# Nanobody changes against an L,D-transpeptidase domain

The target was an L,D-TPase catalytic domain-containing protein. Its binding site was made mostly of loops, with some strand residues, and mixed hydrophobic side chains with charged ones. All structures and binding effects were computed, not measured.

Target sequence: MNPIPQRKIIIRRSSRQLELYDGNRLLASYPCAVGKNATPTPIGSYAVATKIMNPGGAFGSRWLGLSLPDYGIHGTNKPSSIGTQASLGCIRMHNHQVEALYNQVGVGTPVIITE

Starting nanobody: QVQLQESGGGLVQAGGSLRLSCAASGRTFGIFAKGWYRQAPGKEREFVATIIAAESINYADSVKGRFTISRDNAKNTVYLQMNSLKPEDTAVYYCAAGTMRNFNFGYVGESSFKYWGQGTQVTVSS

Predicted starting complex, target first:
Amino acid sequence: MNPIPQRKIIIRRSSRQLELYDGNRLLASYPCAVGKNATPTPIGSYAVATKIMNPGGAFGSRWLGLSLPDYGIHGTNKPSSIGTQASLGCIRMHNHQVEALYNQVGVGTPVIITE
Amino acid sequence: QVQLQESGGGLVQAGGSLRLSCAASGRTFGIFAKGWYRQAPGKEREFVATIIAAESINYADSVKGRFTISRDNAKNTVYLQMNSLKPEDTAVYYCAAGTMRNFNFGYVGESSFKYWGQGTQVTVSS
């Protein structure tokens, strides 16, 4: 199944939700952690640049690196932080949910970070 | 494949400050973690500070509140601002860097860092 046309990710910092779309249709919404107030997750338009399985540790089961260096959507070994402003700017998800997301997006998938 | 060059070391009186820099060159794509270690004469090399992606910063207890790690990704450079220096901080300071592959086992420690600089001497006199 390629291409995965019109798929995009929208991350909403204010609600700490990551939304997966196909065109204008919402496919899923997942809770996430975002950056602390002092180190906020940067608002902007990016894309998935890298995909890594099983990074481990603080990064949990998957890493989806953004076109912004050092930033990514990833799993976690601190699931209690999800829904909060906990990182230096990376986006944390529950491991099983980032695994599902990982299988539904590819390198080049737009990632829009907003409020 | 990655070369690390430290600078900013030197001699300083207790209570003073120094800023170390570590410039990375070569194939820096995929560098994920950056850190500082130090080694005093006759002692084992010890952890000072790490910055890991946009996820976390960690400090050794002995330097918390006095040292600050930071980075400038546009310059491929990591810094260690060292304030309120003590004679006990006298050591060779090493910059270290690692890739995401080094973390596949969920461990971030000295063995996670593949690339190391040659070190810069910091001497704190009383």

Numbering ran sequentially along each chain, not by an antibody scheme. At the start, binder CDR2 lay against target F59, D70 and L88 to C90, while CDR3 reached target I52, P55 and W63. Each mutant was built on and compared with the best design so far, called the reference.

## 1. E55D+G106L

Variant E55D+G106L gave a predicted loss in affinity. In CDR2, the shorter D55 kept the hydrogen bond to target H74 and the salt bridge with R92. In CDR3, G106 had grazed target P55 and G57, whereas leucine found no lasting partner. These contacts did not clearly explain the loss.

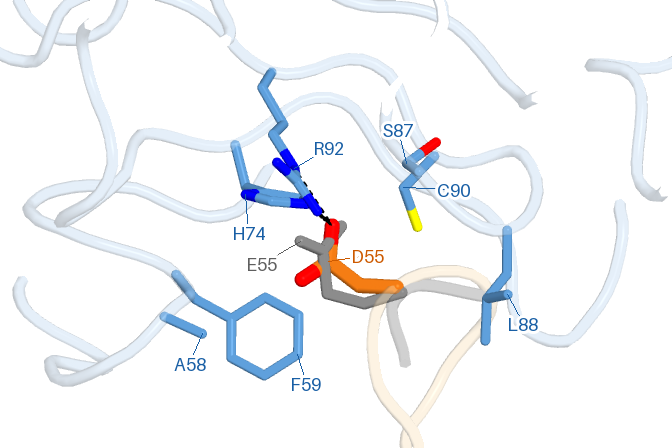
E55D near target F59, H74 and R92, with the old side chain gray, the new one orange and target residues blue. Dashes in these pictures mark polar contacts in a single prediction; a bond that most other predictions lack is treated as absent in the text.

## 2. K34H+A54W+E55M

Swapping in K34H+A54W+E55M was predicted to leave a much weaker binder. The mutant could not be placed reliably. In the reference, binder K34 and E55 formed salt bridges with target D70 and R92, and binder A54 hydrogen-bonded backbone to backbone with target D70, L88, G89 and C90. Disturbing any of these could have been responsible.

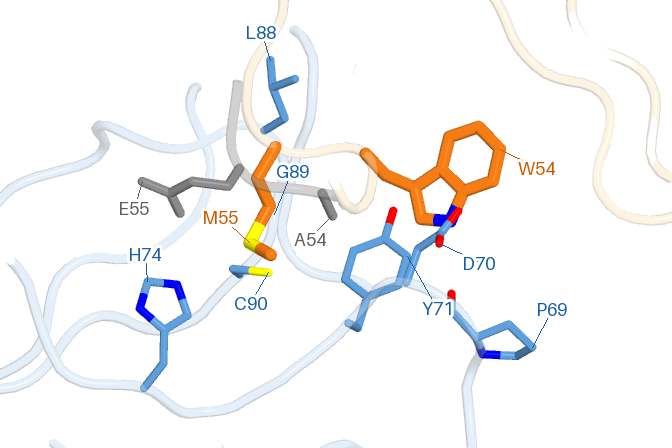
A54W+E55M laid onto the reference pose, near target D70, Y71, H74 and C90.

## 3. A54F+M100F

According to the model, A54F+M100F likely diminished binding. No dependable complex emerged. Binder A54 had fitted against target Y71 and G89, and binder M100 against target I52, P55 and W63. A rigid ring may have crowded either spot.

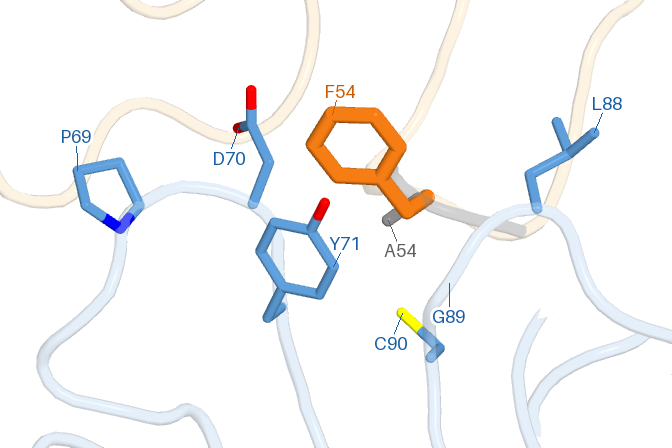
A54F beside target D70, Y71, L88 and G89.

## 4. F29L+E55A+S56Y

It seemed that F29L+E55A+S56Y left predicted affinity about where it was. Binder A55 touched target F59 and C90 but lost glutamate's bonds to H74 and R92. The neighbouring binder Y56 lay against target A58, F59, H74 and R92 and hydrogen-bonded to the A58 backbone, possibly offsetting that loss. Binder position 29 had no stable contact either way. The starting design remained the reference.

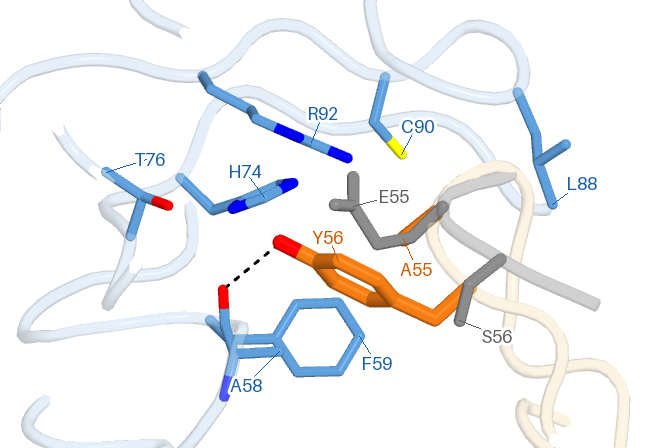
E55A+S56Y among target A58, F59, H74 and R92.

## 5. F32R+K34F

For F32R+K34F, the computed result was a loss in affinity. In CDR1, F32 had rested on target F59 and W63, but arginine only brushed D70. Binder F34 gave up lysine's salt bridge with target D70 and gained nothing steady. Both an aromatic contact and a charge pair disappeared, and either may have mattered.

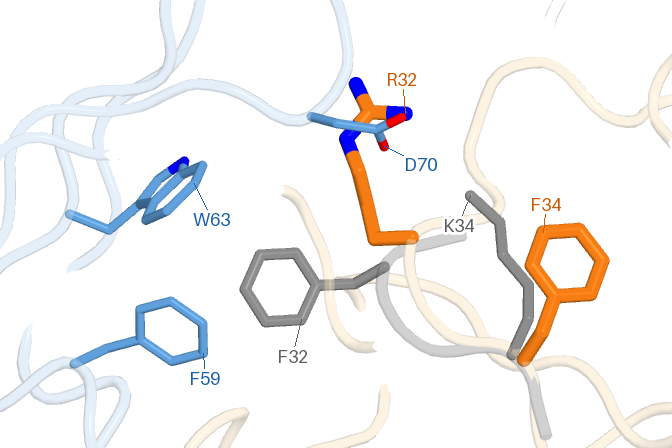
F32R+K34F with target F59, W63 and D70.

## 6. S56W+M100I

Introducing S56W+M100I made the nanobody a stronger predicted binder. Binder S56 had only skimmed target L88, whereas tryptophan settled on F59. Binder I100 kept methionine's contacts with target I52, P55 and W63, and binder A53 also reached W63. Extra hydrophobic burial was a plausible cause, though neither change was tested alone. This mutant became the reference.

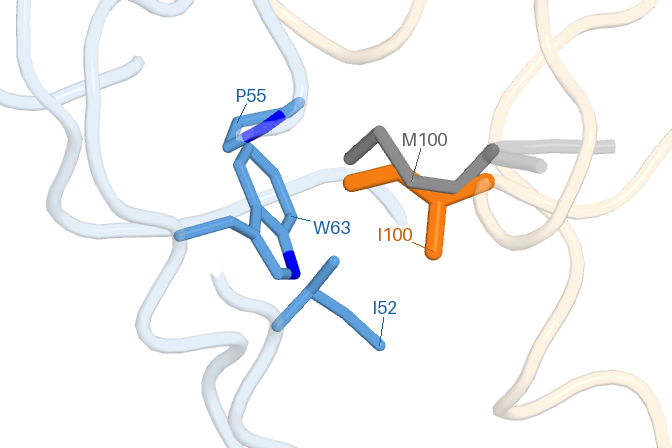
M100I beside target I52, P55 and W63.

## 7. I31F+F32Y+I52H

The model indicated that I31F+F32Y+I52H likely reduced binding. Binder F31 reached target A49, and binder H52 stayed on target F59. However, binder Y32 lost phenylalanine's contacts with target F59 and W63, and binder F105 came away from target P55 and F59. Uncovering this hydrophobic patch probably outweighed the new contact.

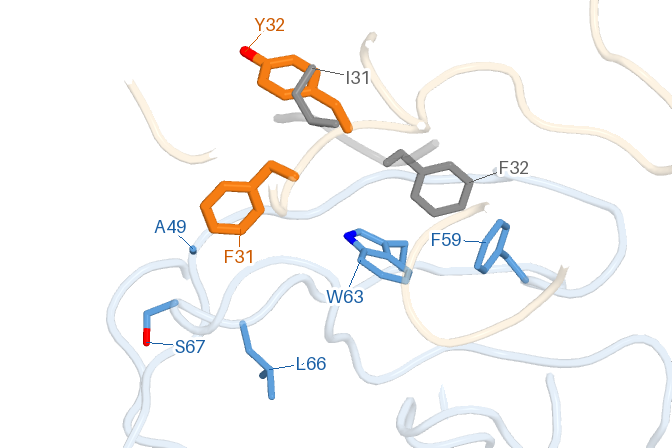
I31F+F32Y near target A49, F59 and W63.

## 8. E55W+F105Q

E55W+F105Q appeared to leave modelled affinity far lower. Its binding geometry was uncertain. Tryptophan could not reproduce the salt bridge from binder E55 to target R92, and polar glutamine replaced a CDR3 ring that had covered target P55, G56 and F59. Either could have been costly.

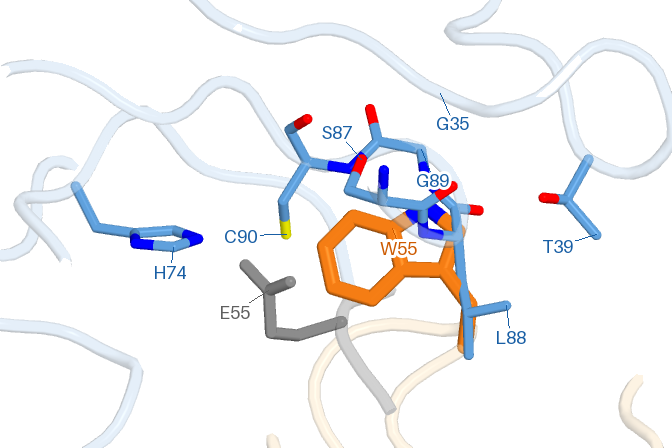
E55W overlaid on the reference pose, near target H74, L88 and C90.

## 9. E55R+F105Y

Variant E55R+F105Y showed a large predicted loss in affinity. No trustworthy placement was found. Arginine put a positive charge where binder E55 had paired with positive target R92, suggesting repulsion or crowding. Binder Y105 was chemically the milder change, but its share was unknown.

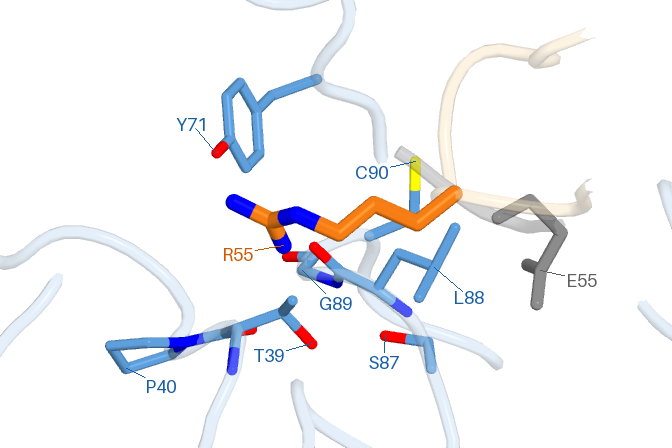
E55R superimposed on the reference pose, near target Y71, S87, L88 and C90.

## 10. W56Y+G106E

With W56Y+G106E swapped in, the nanobody was expected to bind more strongly. Binder Y56 kept the ring contact with target F59 and added A58, while binder position 106 had no steady partner before or after. Elsewhere, binder I51, A54 and E55 gained packing against target L88, D70 and R92, respectively, although binder A53 left target W63. The smaller ring may have let CDR2 seat better. Both changes entered the reference.

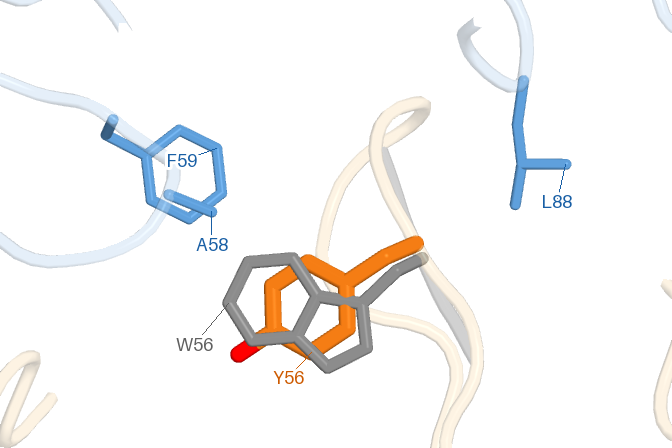
W56Y with target A58, F59 and L88.

## 11. A53N+I100L

By the model's account, A53N+I100L likely diminished binding sharply. The complex could not be modelled with confidence. Binder A53 had touched target F59, and binder I100 had touched target I52 and W63. A larger, polar asparagine may have suited that aromatic surface poorly, though leucine's different branching could also have contributed.

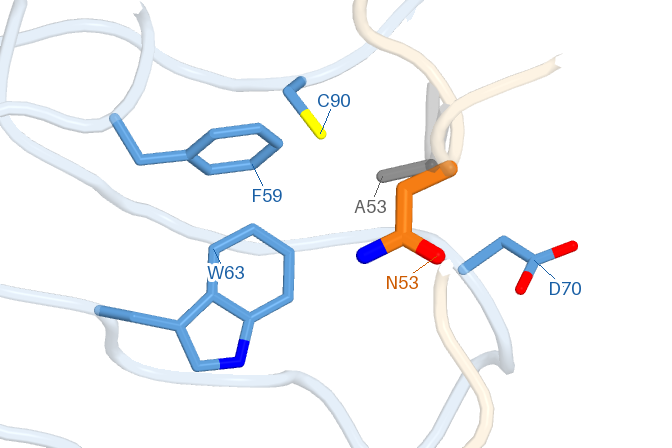
A53N near target F59, W63, D70 and C90.

## 12. A54F+T99V

It seemed that A54F+T99V left predicted affinity much lower. No reliable pose resulted. Binder T99 in CDR3 had made no lasting contact, whereas binder A54 had been enclosed by target D70, Y71, L88 and G89. Lack of room for phenylalanine was the likelier explanation.

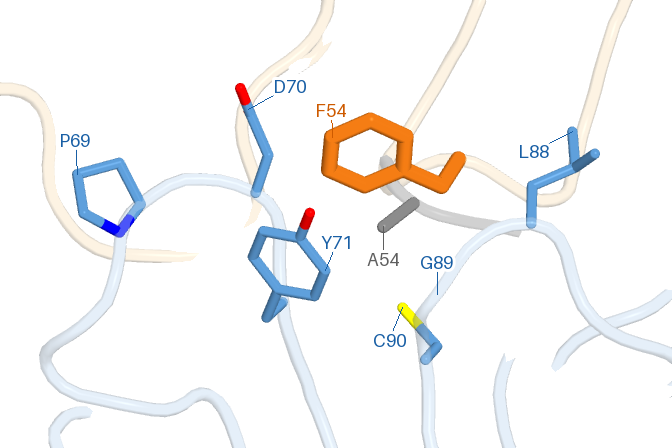
A54F among target D70, Y71, G89 and C90.

## 13. F29Y+A54F

For F29Y+A54F, the prediction was a large loss in affinity. Placement was again uncertain. Binder F29 had only grazed target A49, S67 and P69, so suspicion fell once more on bulk at binder position 54, where backbone hydrogen bonds required a close approach.

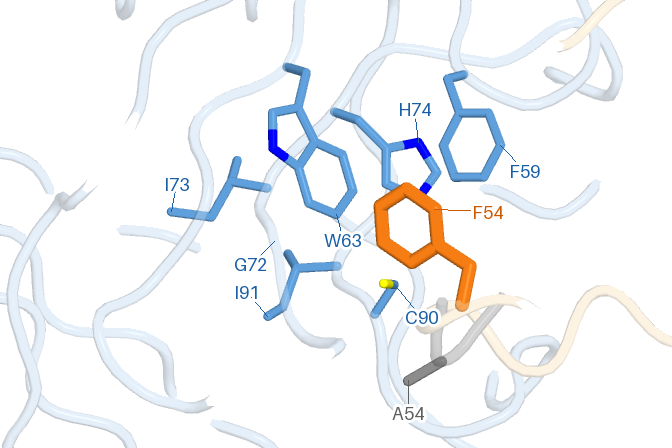
A54F laid onto the reference pose, near target F59, W63, H74 and C90.

## 14. I31L+I57L+F105W

Swapping in I31L+I57L+F105W yielded a stronger predicted binder. In CDR3, W105 kept phenylalanine's contacts with target P55 and F59, extended to target I52 and W63, and formed a backbone hydrogen bond with P55. Binder L31 still brushed target D70, and binder L57 still rested on target L88. Framework R71 and N73 gained contact with target Y71, while some packing was lost, including that of binder F32 on target F59. The broader indole was a plausible, though not isolated, source of the gain. All three changes were carried forward.

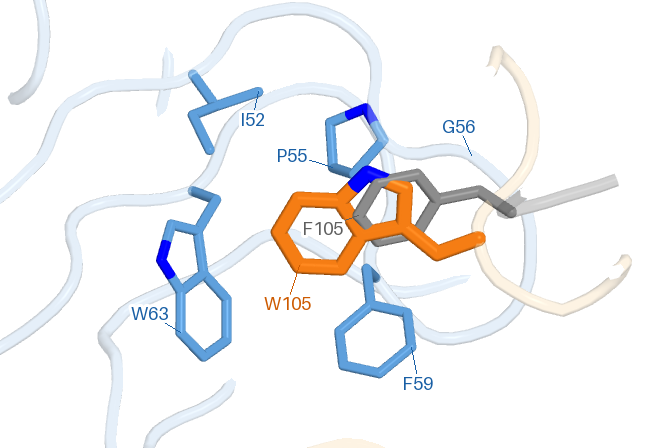
F105W with target I52, P55, F59 and W63.

## 15. F29M+K34H+E55T

The model suggested that F29M+K34H+E55T greatly weakened binding. It gave no credible pose. Binder F29 had lain on target P69, while binder K34 and E55 had paired with target D70 and R92. Mostly neutral histidine and uncharged threonine were unlikely to sustain those salt bridges.

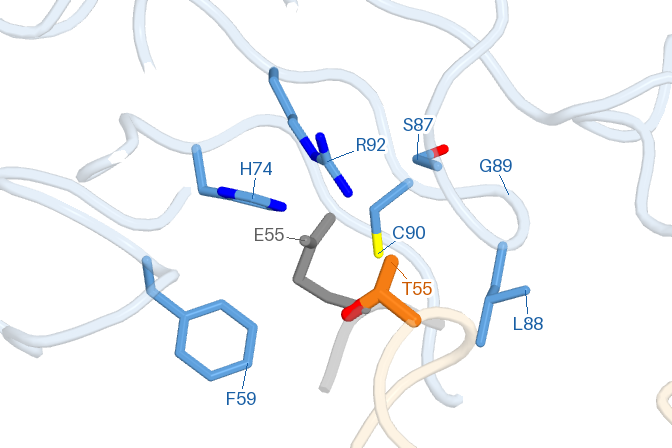
E55T beside target F59, H74, C90 and R92.

## 16. F32L+I52D+F103D

F32L+I52D+F103D appeared to leave computed affinity far lower. The bound arrangement was unresolved. Binder F32 had contacted target D70, binder I52 had leaned on target F59, and binder F103 had skimmed target N54 and P55. Placing carboxylates beside largely nonpolar surface may have carried a desolvation cost.

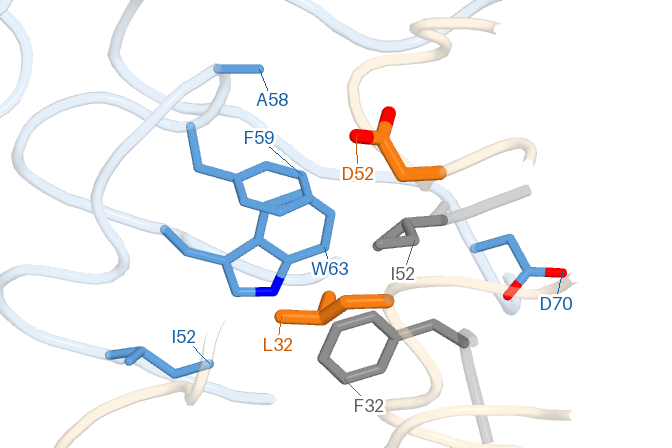
Binder F32L+I52D near target F59, W63 and D70.

## 17. A54F+Y56G

Variant A54F+Y56G brought a large predicted loss in affinity. Binder F54 touched target D70, Y71, L88 and C90, but alanine's backbone hydrogen bonds were gone, as was the bond from binder E55 to target H74. Binder G56 made only glancing contact with target A58 and F59. The ring at 54 may have wedged CDR2 away, with removal of the tyrosine possibly adding to the loss.

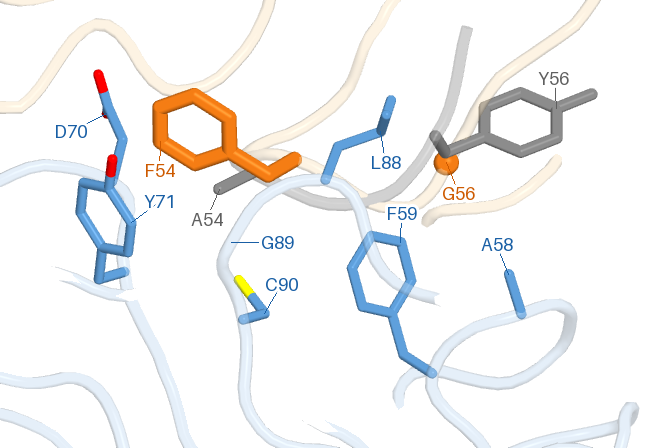
A54F+Y56G with target A58, F59, D70, Y71 and L88.

## Final design and what the target favored

Mutant 14 was the best overall. It carried I31L+S56Y+I57L+M100I+F105W+G106E, had a confidently modelled interface, and was predicted to bind far better than the start.

Final sequence: QVQLQESGGGLVQAGGSLRLSCAASGRTFGLFAKGWYRQAPGKEREFVATIIAAEYLNYADSVKGRFTISRDNAKNTVYLQMNSLKPEDTAVYYCAAGTIRNFNWEYVGESSFKYWGQGTQVTVSS

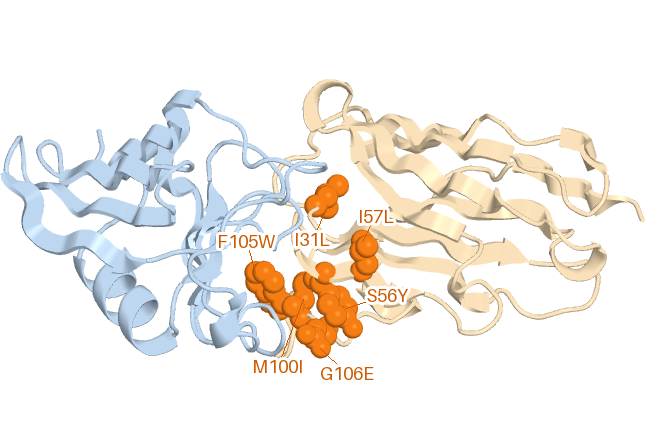
The final complex, with the target pale blue, the binder pale orange and side chains differing from the start as orange spheres.

The predictions favored a CDR2 held close to the target backbone at D70 and L88 to C90, with small alanines at binder positions 53 and 54. Binder K34 and R71 supplied positive charge for target D70, and binder E55 met target H74 and R92. Replacing that glutamate was tolerated only in the mutant that combined alanine there with tyrosine at 56.

Around this core, the predictions favored hydrophobic cover. Binder I52 and an aromatic residue at 56 suited target F59, and an aliphatic residue at binder 57 suited target L88. Binder W105 spanned target I52, P55, F59 and W63. In the final model, binder E106 also hydrogen-bonded to the backbone of target A58, though that contact was absent when it was introduced.

The predictions disfavored bulky rings at binder position 54, loss of the lysine at 34, most replacements of E55, and polar or charged side chains at 32, 52 and 53. Because every mutant combined changes, these single-position preferences remained inferences.